User: What is the target, and where does the binder sit?

Advisor: The target is the carboxyl transferase beta subunit of acetyl-coenzyme A carboxylase, an enzyme of fatty acid synthesis. The site is a patch of short helices and loops, with a little strand, mixing hydrophobic and charged side chains.

User: Here is the target sequence: MSWLEKILPKSKITTPRRHNIPEGVWTKCSACEQVLYRAELERNLEVCPKCDHHMRISARARLESFLDEQGRTEIGAELEPQDVLKFKDSKRYKDRLSAAQKETGEKDALVVMKGTLKGVPVVACSFEFSFIGGSMSSVVGARFVRAVEESIKEGRGLVCFSTSGGARMQEALFSLMQMAKTSAALDRLSKAGLPYISVLTDPTMGGVSASLAMLGDINVGEPKALIGFAGPRVIEQTVREKLPEGFQRSEFLLEKGAIDLIIDRREMRNRLASLLAKMLNTHVIEE

And the starting minibinder: MSLDEAFREFRDLLDGYRNGSASFDELFYFLFRAARHLRRHDGESRTEIAVFLFLAIEELFSD

A model of the two together, with the target as the first chain:
Amino acid sequence: MSWLEKILPKSKITTPRRHNIPEGVWTKCSACEQVLYRAELERNLEVCPKCDHHMRISARARLESFLDEQGRTEIGAELEPQDVLKFKDSKRYKDRLSAAQKETGEKDALVVMKGTLKGVPVVACSFEFSFIGGSMSSVVGARFVRAVEESIKEGRGLVCFSTSGGARMQEALFSLMQMAKTSAALDRLSKAGLPYISVLTDPTMGGVSASLAMLGDINVGEPKALIGFAGPRVIEQTVREKLPEGFQRSEFLLEKGAIDLIIDRREMRNRLASLLAKMLNTHVIEE
Amino acid sequence: MSLDEAFREFRDLLDGYRNGSASFDELFYFLFRAARHLRRHDGESRTEIAVFLFLAIEELFSD
Repeated sequence: MSWLEKILPKSKITTPRRHNIPEGVWTKCSACEQVLYRAELERNLEVCPKCDHHMRISARARLESFLDEQGRTEIGAELEPQDVLKFKDSKRYKDRLSAAQKETGEKDALVVMKGTLKGVPVVACSFEFSFIGGSMSSVVGARFVRAVEESIKEGRGLVCFSTSGGARMQEALFSLMQMAKTSAALDRLSKAGLPYISVLTDPTMGGVSASLAMLGDINVGEPKALIGFAGPRVIEQTVREKLPEGFQRSEFLLEKGAIDLIIDRREMRNRLASLLAKMLNTHVIEE
Repeated sequence: MSLDEAFREFRDLLDGYRNGSASFDELFYFLFRAARHLRRHDGESRTEIAVFLFLAIEELFSD
């Protein structure tokens, strides 16, 4: 079994069935087990107010909390996945696509928006983990390339929030080609003298880690994010030794020099605005 | 560090891992540090760094 087959996402996202739920709907923090109001958690950007545990946030919620409200433009929204290979495992690829699209309201696993960040011109990308494990498809790759092209065209900084199990197995070799396409696009951004900040969030794995997620001018981790080239199960199957506690977590990666800094999600907007302003020789607009 | 040096050091670490003189976490963090260093080195492209990572990971997880 090749590494590709071992690291491809087998994501099976089970979401609670939604009913007309009134204000006060409860949820539980997956880390500290405290019971929380759903609405309170949403206002806190899906970070537990009791223990600061970072829970999964949708791509759109992330971008809406990150970018200034005025002037947002979505890029590449018209791109749709195609089942060129007629791939089938336990289900047909087109059926997996339909289910993921219905569940998330997204056509594929990357949302790209042009806008401003405290007045700093940016293009921001966010992976949608609920869409087939945030896996990298040809649409994800194409949308990322368009984000880079728009950044170059208008002299904007680029930010990408990754959360992904890796390559999309249903697209096989086409998924691997996206690693090369996105990396080549980032070379063009760098040649244009424009900054790319990569934000690795929980989890970021496989071909995404091996490409665009680790290729930032600055690589930022969210607290305790699981970051690696293969998930824990693949590691356990490959490695017969005990690994240090936290060896794939962002704090240990920071300690070992693998990423540049860790930023709490709730401070991401302010901190990245400041960084981008400096890298672009401009100023933030105070709110 | 050049790309050639990164490949040589990876192979040395991989050989060490296979013979028990290096740990898996040394390999794991080396790949991240090498990518970070190569990213900052003049003349190294992000495409070449991604190819390095792909080839290293493929060799590490293949038998």

How should I read the results?

Advisor: All structures and binding outcomes here are computed, not measured. Each design is compared with the template, the best design so far. The helical binder has 63 residues, so any higher residue number belongs to the target.

User: What does tyrosine in place of the binder's Phe54 do?

Advisor: It is predicted to be harmless. Phe54, on the third helix, rests against the target's Met179. Tyrosine keeps that contact and reaches Leu176 too, without a clear benefit, so the template stays.

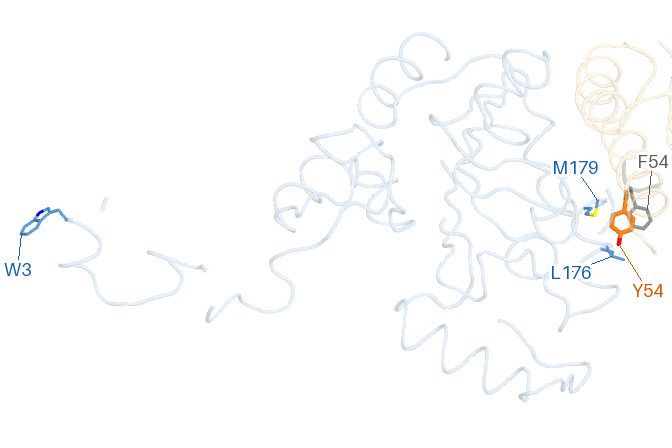
Tyrosine in place of Phe54 near the target's Leu176 and Met179, with the old side chain gray, the new one orange and target residues blue. Dashes in these pictures mark polar contacts in a single prediction; the text counts only contacts that most of the models share.

User: And leucine in place of Phe32?

Advisor: Predicted affinity holds steady. On the second helix, Phe32 lies against Met214, Ile227, Gly228, Phe229, Leu253 and Ala258. Leucine gives up Ile227 and Gly228, and the binder's Phe61 loses Val234. A smaller hydrophobic group apparently suffices, but the template keeps phenylalanine.

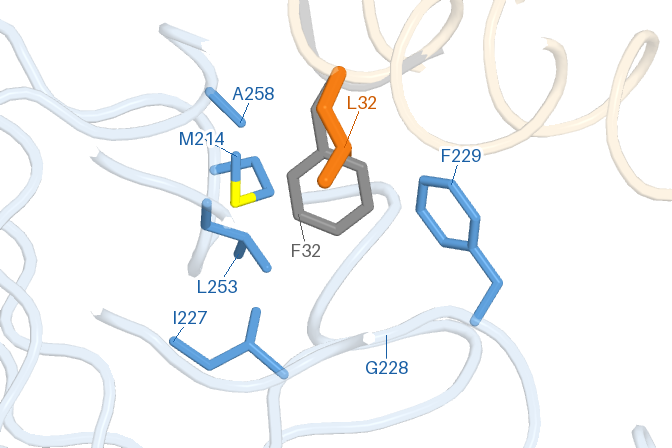
Leucine in place of Phe32, with the target's Met214, Phe229, Leu253 and Ala258.

User: What about isoleucine in place of Tyr17, tyrosine in place of Arg39, glutamine in place of Arg46 and methionine in place of Glu58?

Advisor: Together they are predicted to impair binding severely, and the design has no reliable placement. In the template, Arg39 forms a salt bridge with Asp260 and Arg46 with Asp217, and both hydrogen-bond to target backbone. Tyr17 only grazes the target, and Glu58 makes no lasting contact. Losing the arginines may matter, but no mutation can be blamed individually.

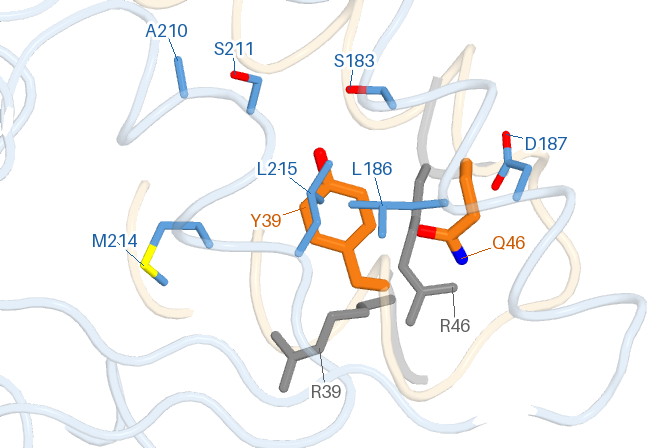
Tyrosine in place of Arg39 and glutamine in place of Arg46, laid onto the template's pose near the target's Leu186, Asp187 and Leu215.

User: How does serine in place of Thr47 fare?

Advisor: The prediction is neutral, so threonine stays. Serine preserves the hydrogen bonds from this third-helix position to Asp187, though the bond to Ala184's backbone goes, as does Phe61's contact with Val234. Either small hydroxyl side chain seems to suit the aspartate.

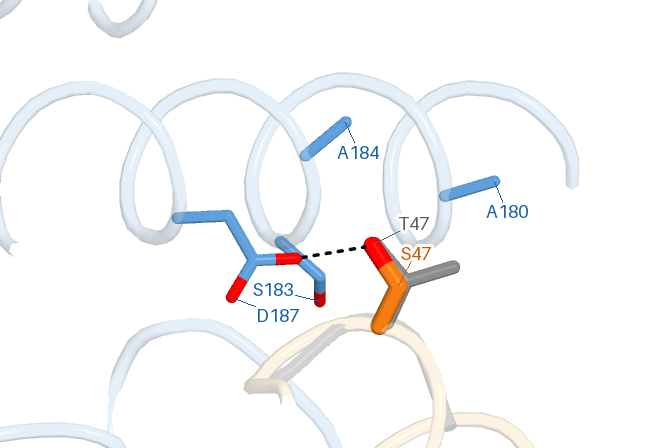
Serine in place of Thr47, beside the target's Ala184 and Asp187.

User: Lysine in place of Leu31?

Advisor: Predicted affinity falls, and the mutation is dropped. Leu31 sits on the second helix against the target's Phe229, whereas the lysine design has no dependable pose. A charge is probably unwelcome in this hydrophobic contact.

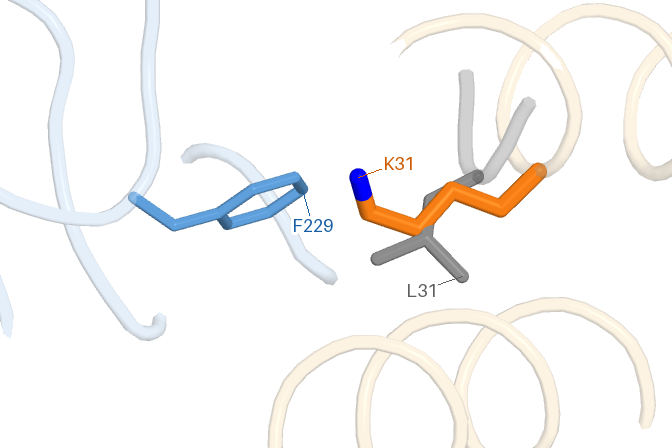
Lysine in place of Leu31, with the target's Phe229.

User: What happens with lysine in place of Arg39, aspartate in place of Leu53, alanine in place of Leu60 and tyrosine in place of Ser62?

Advisor: This is a large predicted loss, with the binder's position left uncertain. Leu53 normally touches Ala210 and Phe229, where burying a carboxylate would be costly. Lysine keeps Arg39's charge, Leu60 merely brushes Thr238, and Ser62 has no stable contact. Aspartate is thus a plausible culprit, though this design cannot isolate it.

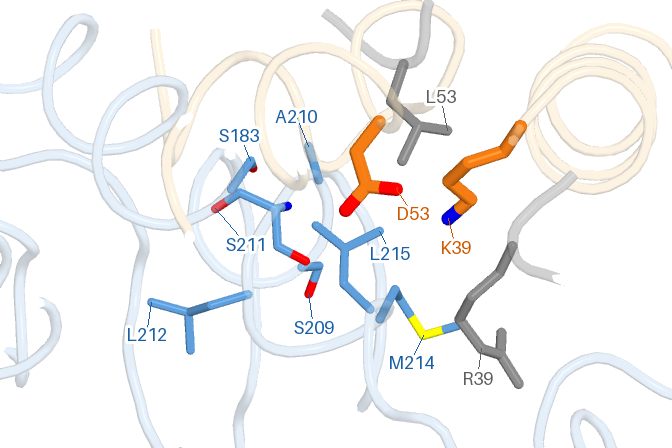
Lysine in place of Arg39 and aspartate in place of Leu53, overlaid on the template's pose near the target's Ala210, Met214 and Leu215.

User: And histidine in place of Phe61?

Advisor: That is predicted to diminish binding, so phenylalanine remains. Near the end of the third helix, Phe61 nestles against Ala230, Val234, Ile235 and Thr238. No trustworthy pose emerges with histidine, whose smaller, more polar ring likely suits this greasy surface poorly.

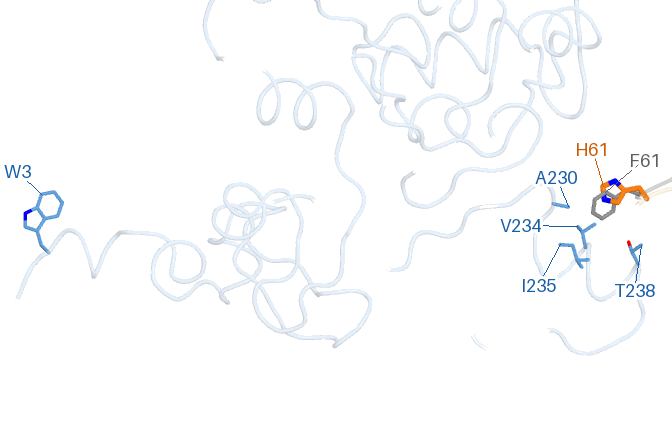
Histidine in place of Phe61, with the target's Ala230, Val234, Ile235 and Thr238.

User: What does methionine in place of Ala50 do?

Advisor: It is predicted to improve binding, and this design becomes the template. From the third helix, alanine scarcely reaches Ser183 and Ala210. Methionine extends to Met179, Ala180, Ser183 and Ser211, so its long, flexible side chain appears to fill unused space. The gain comes although the binder's Phe24 loses Leu243 and its Asp25 moves away from Pro244 and the like-charged Glu241.

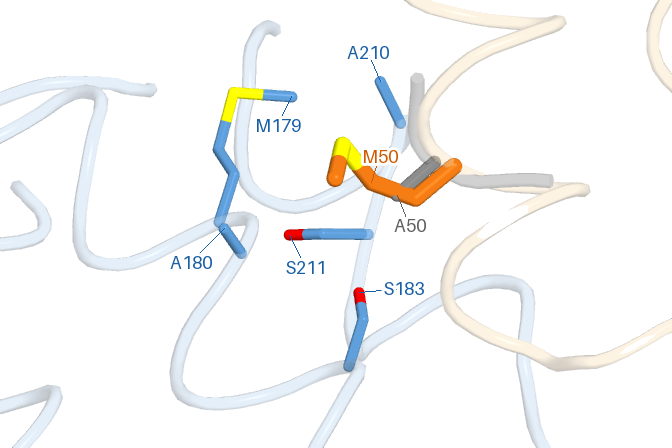
Methionine in place of Ala50, among the target's Met179, Ala180, Ser183 and Ser211.

User: How about tyrosine in place of Phe28?

Advisor: Predicted affinity rises sharply, making this the new template. Phe28, on the second helix, lies against Gly228, Phe247 and Gln248. Tyrosine contacts Phe229, Ile235 and Phe247, and hydrogen-bonds to Gln248 and the backbone of Phe229. The hydroxyl probably satisfies polar partners while the ring keeps its hydrophobic role. Nearby contacts shift as well: Asp25 gains a salt bridge with Lys256, Phe24 regains Leu243, and Phe32 loses Gly228 and Leu253.

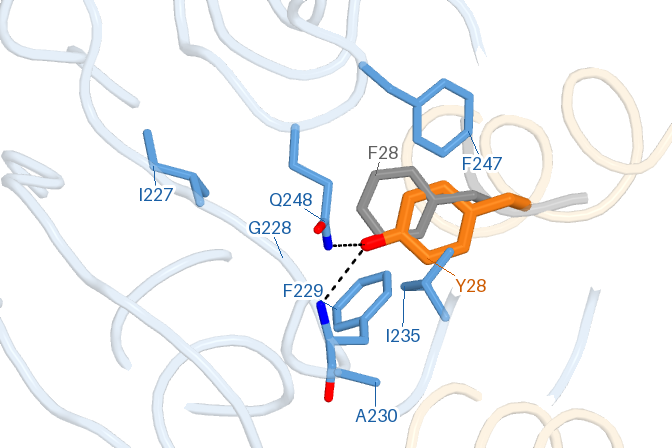
Tyrosine in place of Phe28, with the target's Phe229, Ile235, Phe247 and Gln248.

User: Serine in place of Asp25?

Advisor: Predicted binding is essentially unchanged, and aspartate stays. Serine still touches Phe247 but cannot form the salt bridge with Lys256. Meanwhile, Phe24 picks up Glu241 and Tyr28 loses Ile235. The bridge may contribute little, or these shifts may offset its loss.

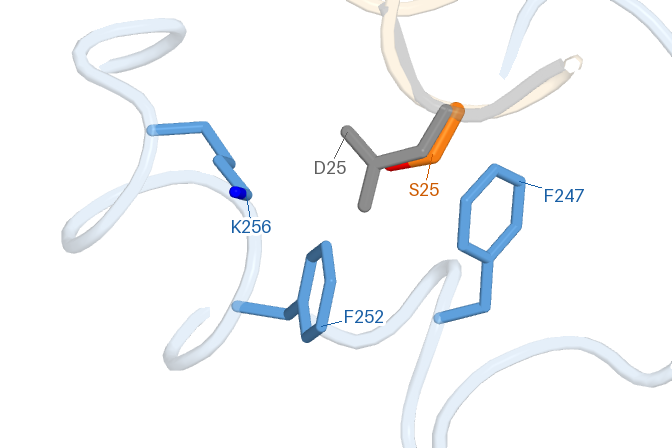
Serine in place of Asp25, near the target's Phe247 and Lys256.

User: What about glutamate in place of both Arg8 and Ser21, isoleucine in place of Arg39 and methionine in place of Asp42?

Advisor: The combination is predicted to boost binding, and all of it enters the template. Positions 8, 21 and 42 have no persistent target contact before or after. Isoleucine keeps Arg39's contact with Leu215 but gives up the Asp260 salt bridge and the hydrogen bonds to the backbone of Met214 and Gly216. The binder's Ser45 gains a hydrogen bond to Asp187. The contacts do not clearly explain the gain or credit any one mutation, but Arg39 is evidently dispensable here.

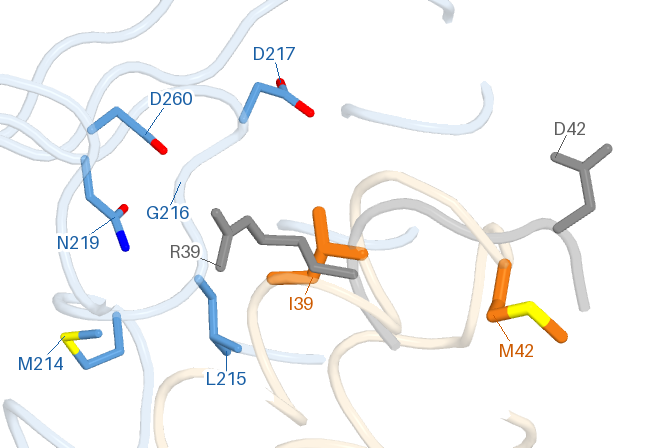
Isoleucine in place of Arg39 and methionine in place of Asp42, with the target's Leu215, Gly216 and Asp260.

User: On this template, what does serine in place of Asp25 do?

Advisor: Again it is predicted to be harmless, and it is not adopted. The Phe247 contact survives and the Lys256 salt bridge disappears, this time without shifts elsewhere. That strengthens the inference that the bridge adds little.

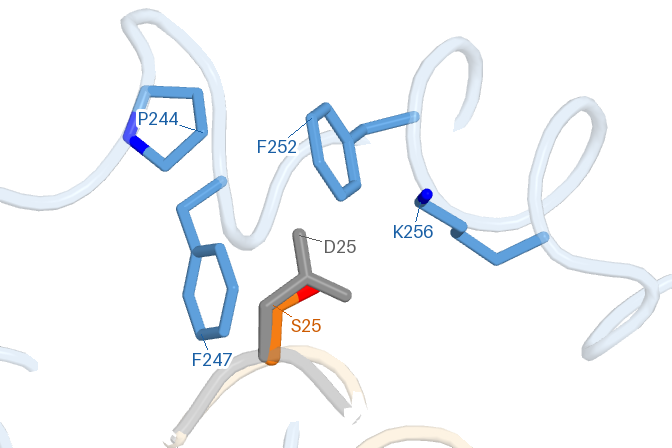
Serine in place of Asp25, with the target's Pro244, Phe247, Phe252 and Lys256.

User: And threonine in place of Glu58?

Advisor: There is no appreciable predicted gain or loss, so the template stands. Neither side chain engages the target steadily from this spot on the third helix, which likely explains the tolerance.

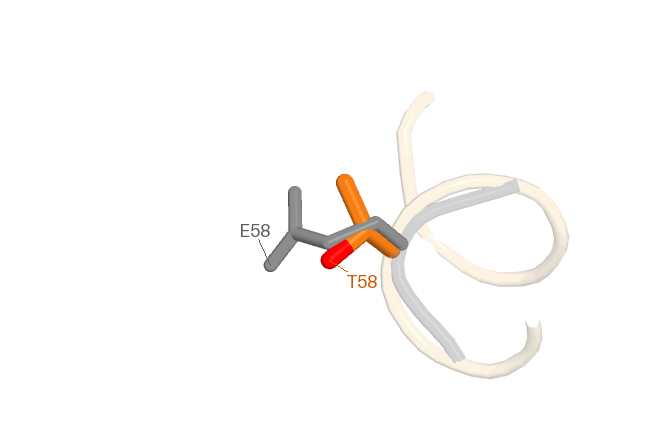
Threonine in place of Glu58, with no target residue close enough to draw.

User: What comes of tyrosine in place of Arg36, phenylalanine in place of both Met50 and Leu53, and histidine in place of Phe54?

Advisor: The set is predicted to be harmful and is not kept. Arg36, on the second helix, forms a salt bridge with Asp260 and hydrogen-bonds to the backbone of Met214, Gly216 and Asp217, while tyrosine only skims Asp260. Phe50 trades Ser183 for Leu176, Phe53 adds Met214, and His54 swaps Met179 for Leu176. The Ser45 bond to Asp187 and the Thr47 bond to Ala184 also vanish. Lost polar bonds or crowding by the rings could be responsible, but the effects cannot be separated.

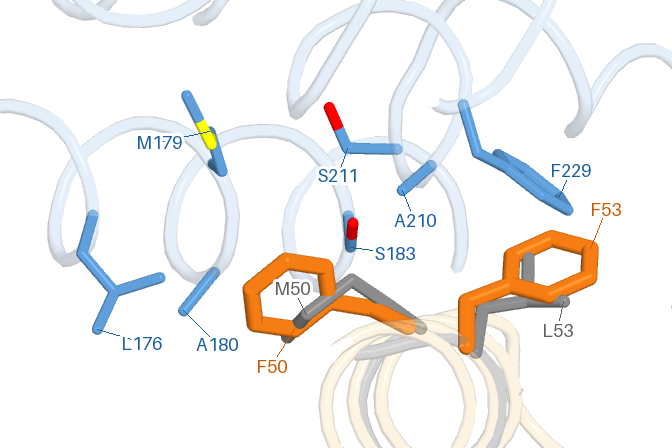
Phenylalanine in place of Met50 and Leu53, near the target's Leu176, Met179, Ala210 and Phe229.

User: Which design is best overall?

Advisor: The one carrying Glu8, Glu21, Tyr28, Ile39, Met42 and Met50. Its predicted binding is far stronger than the starting design's, with a confidently modelled interface.

Its sequence is: MSLDEAFEEFRDLLDGYRNGEASFDELYYFLFRAARHLIRHMGESRTEIMVFLFLAIEELFSD

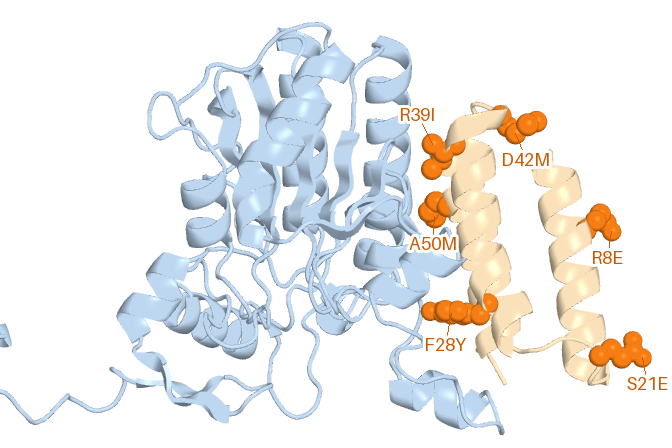
The final complex, with the target pale blue, the binder pale orange and side chains that differ from the start as orange spheres.

User: So what does this target want from a binder?

Advisor: The predictions favor a broad hydrophobic face, with binder positions 31, 32, 53 and 57 around the target's Phe229, and Phe24, Tyr29 and Phe61 covering the region around Ile235 and Phe247. The clearest gains come from tyrosine at 28, which combines packing with hydrogen bonds, and methionine at 50, which reaches toward Met179.

On the polar side, the best model keeps Arg36 and Arg40 at Asp260, Arg46 at Asp217, and small hydroxyl side chains at 45 and 47 beside Asp187, although these arginines are never changed alone. Positions 25 and 58 tolerate small polar residues, 32 accepts leucine, 54 accepts tyrosine, and 39 need not be charged.

The predictions argue against lysine at 31 and histidine at 61. Less certainly, they disfavor a charge at 53, replacing Arg36 or Arg46, and bulky rings at both 50 and 53.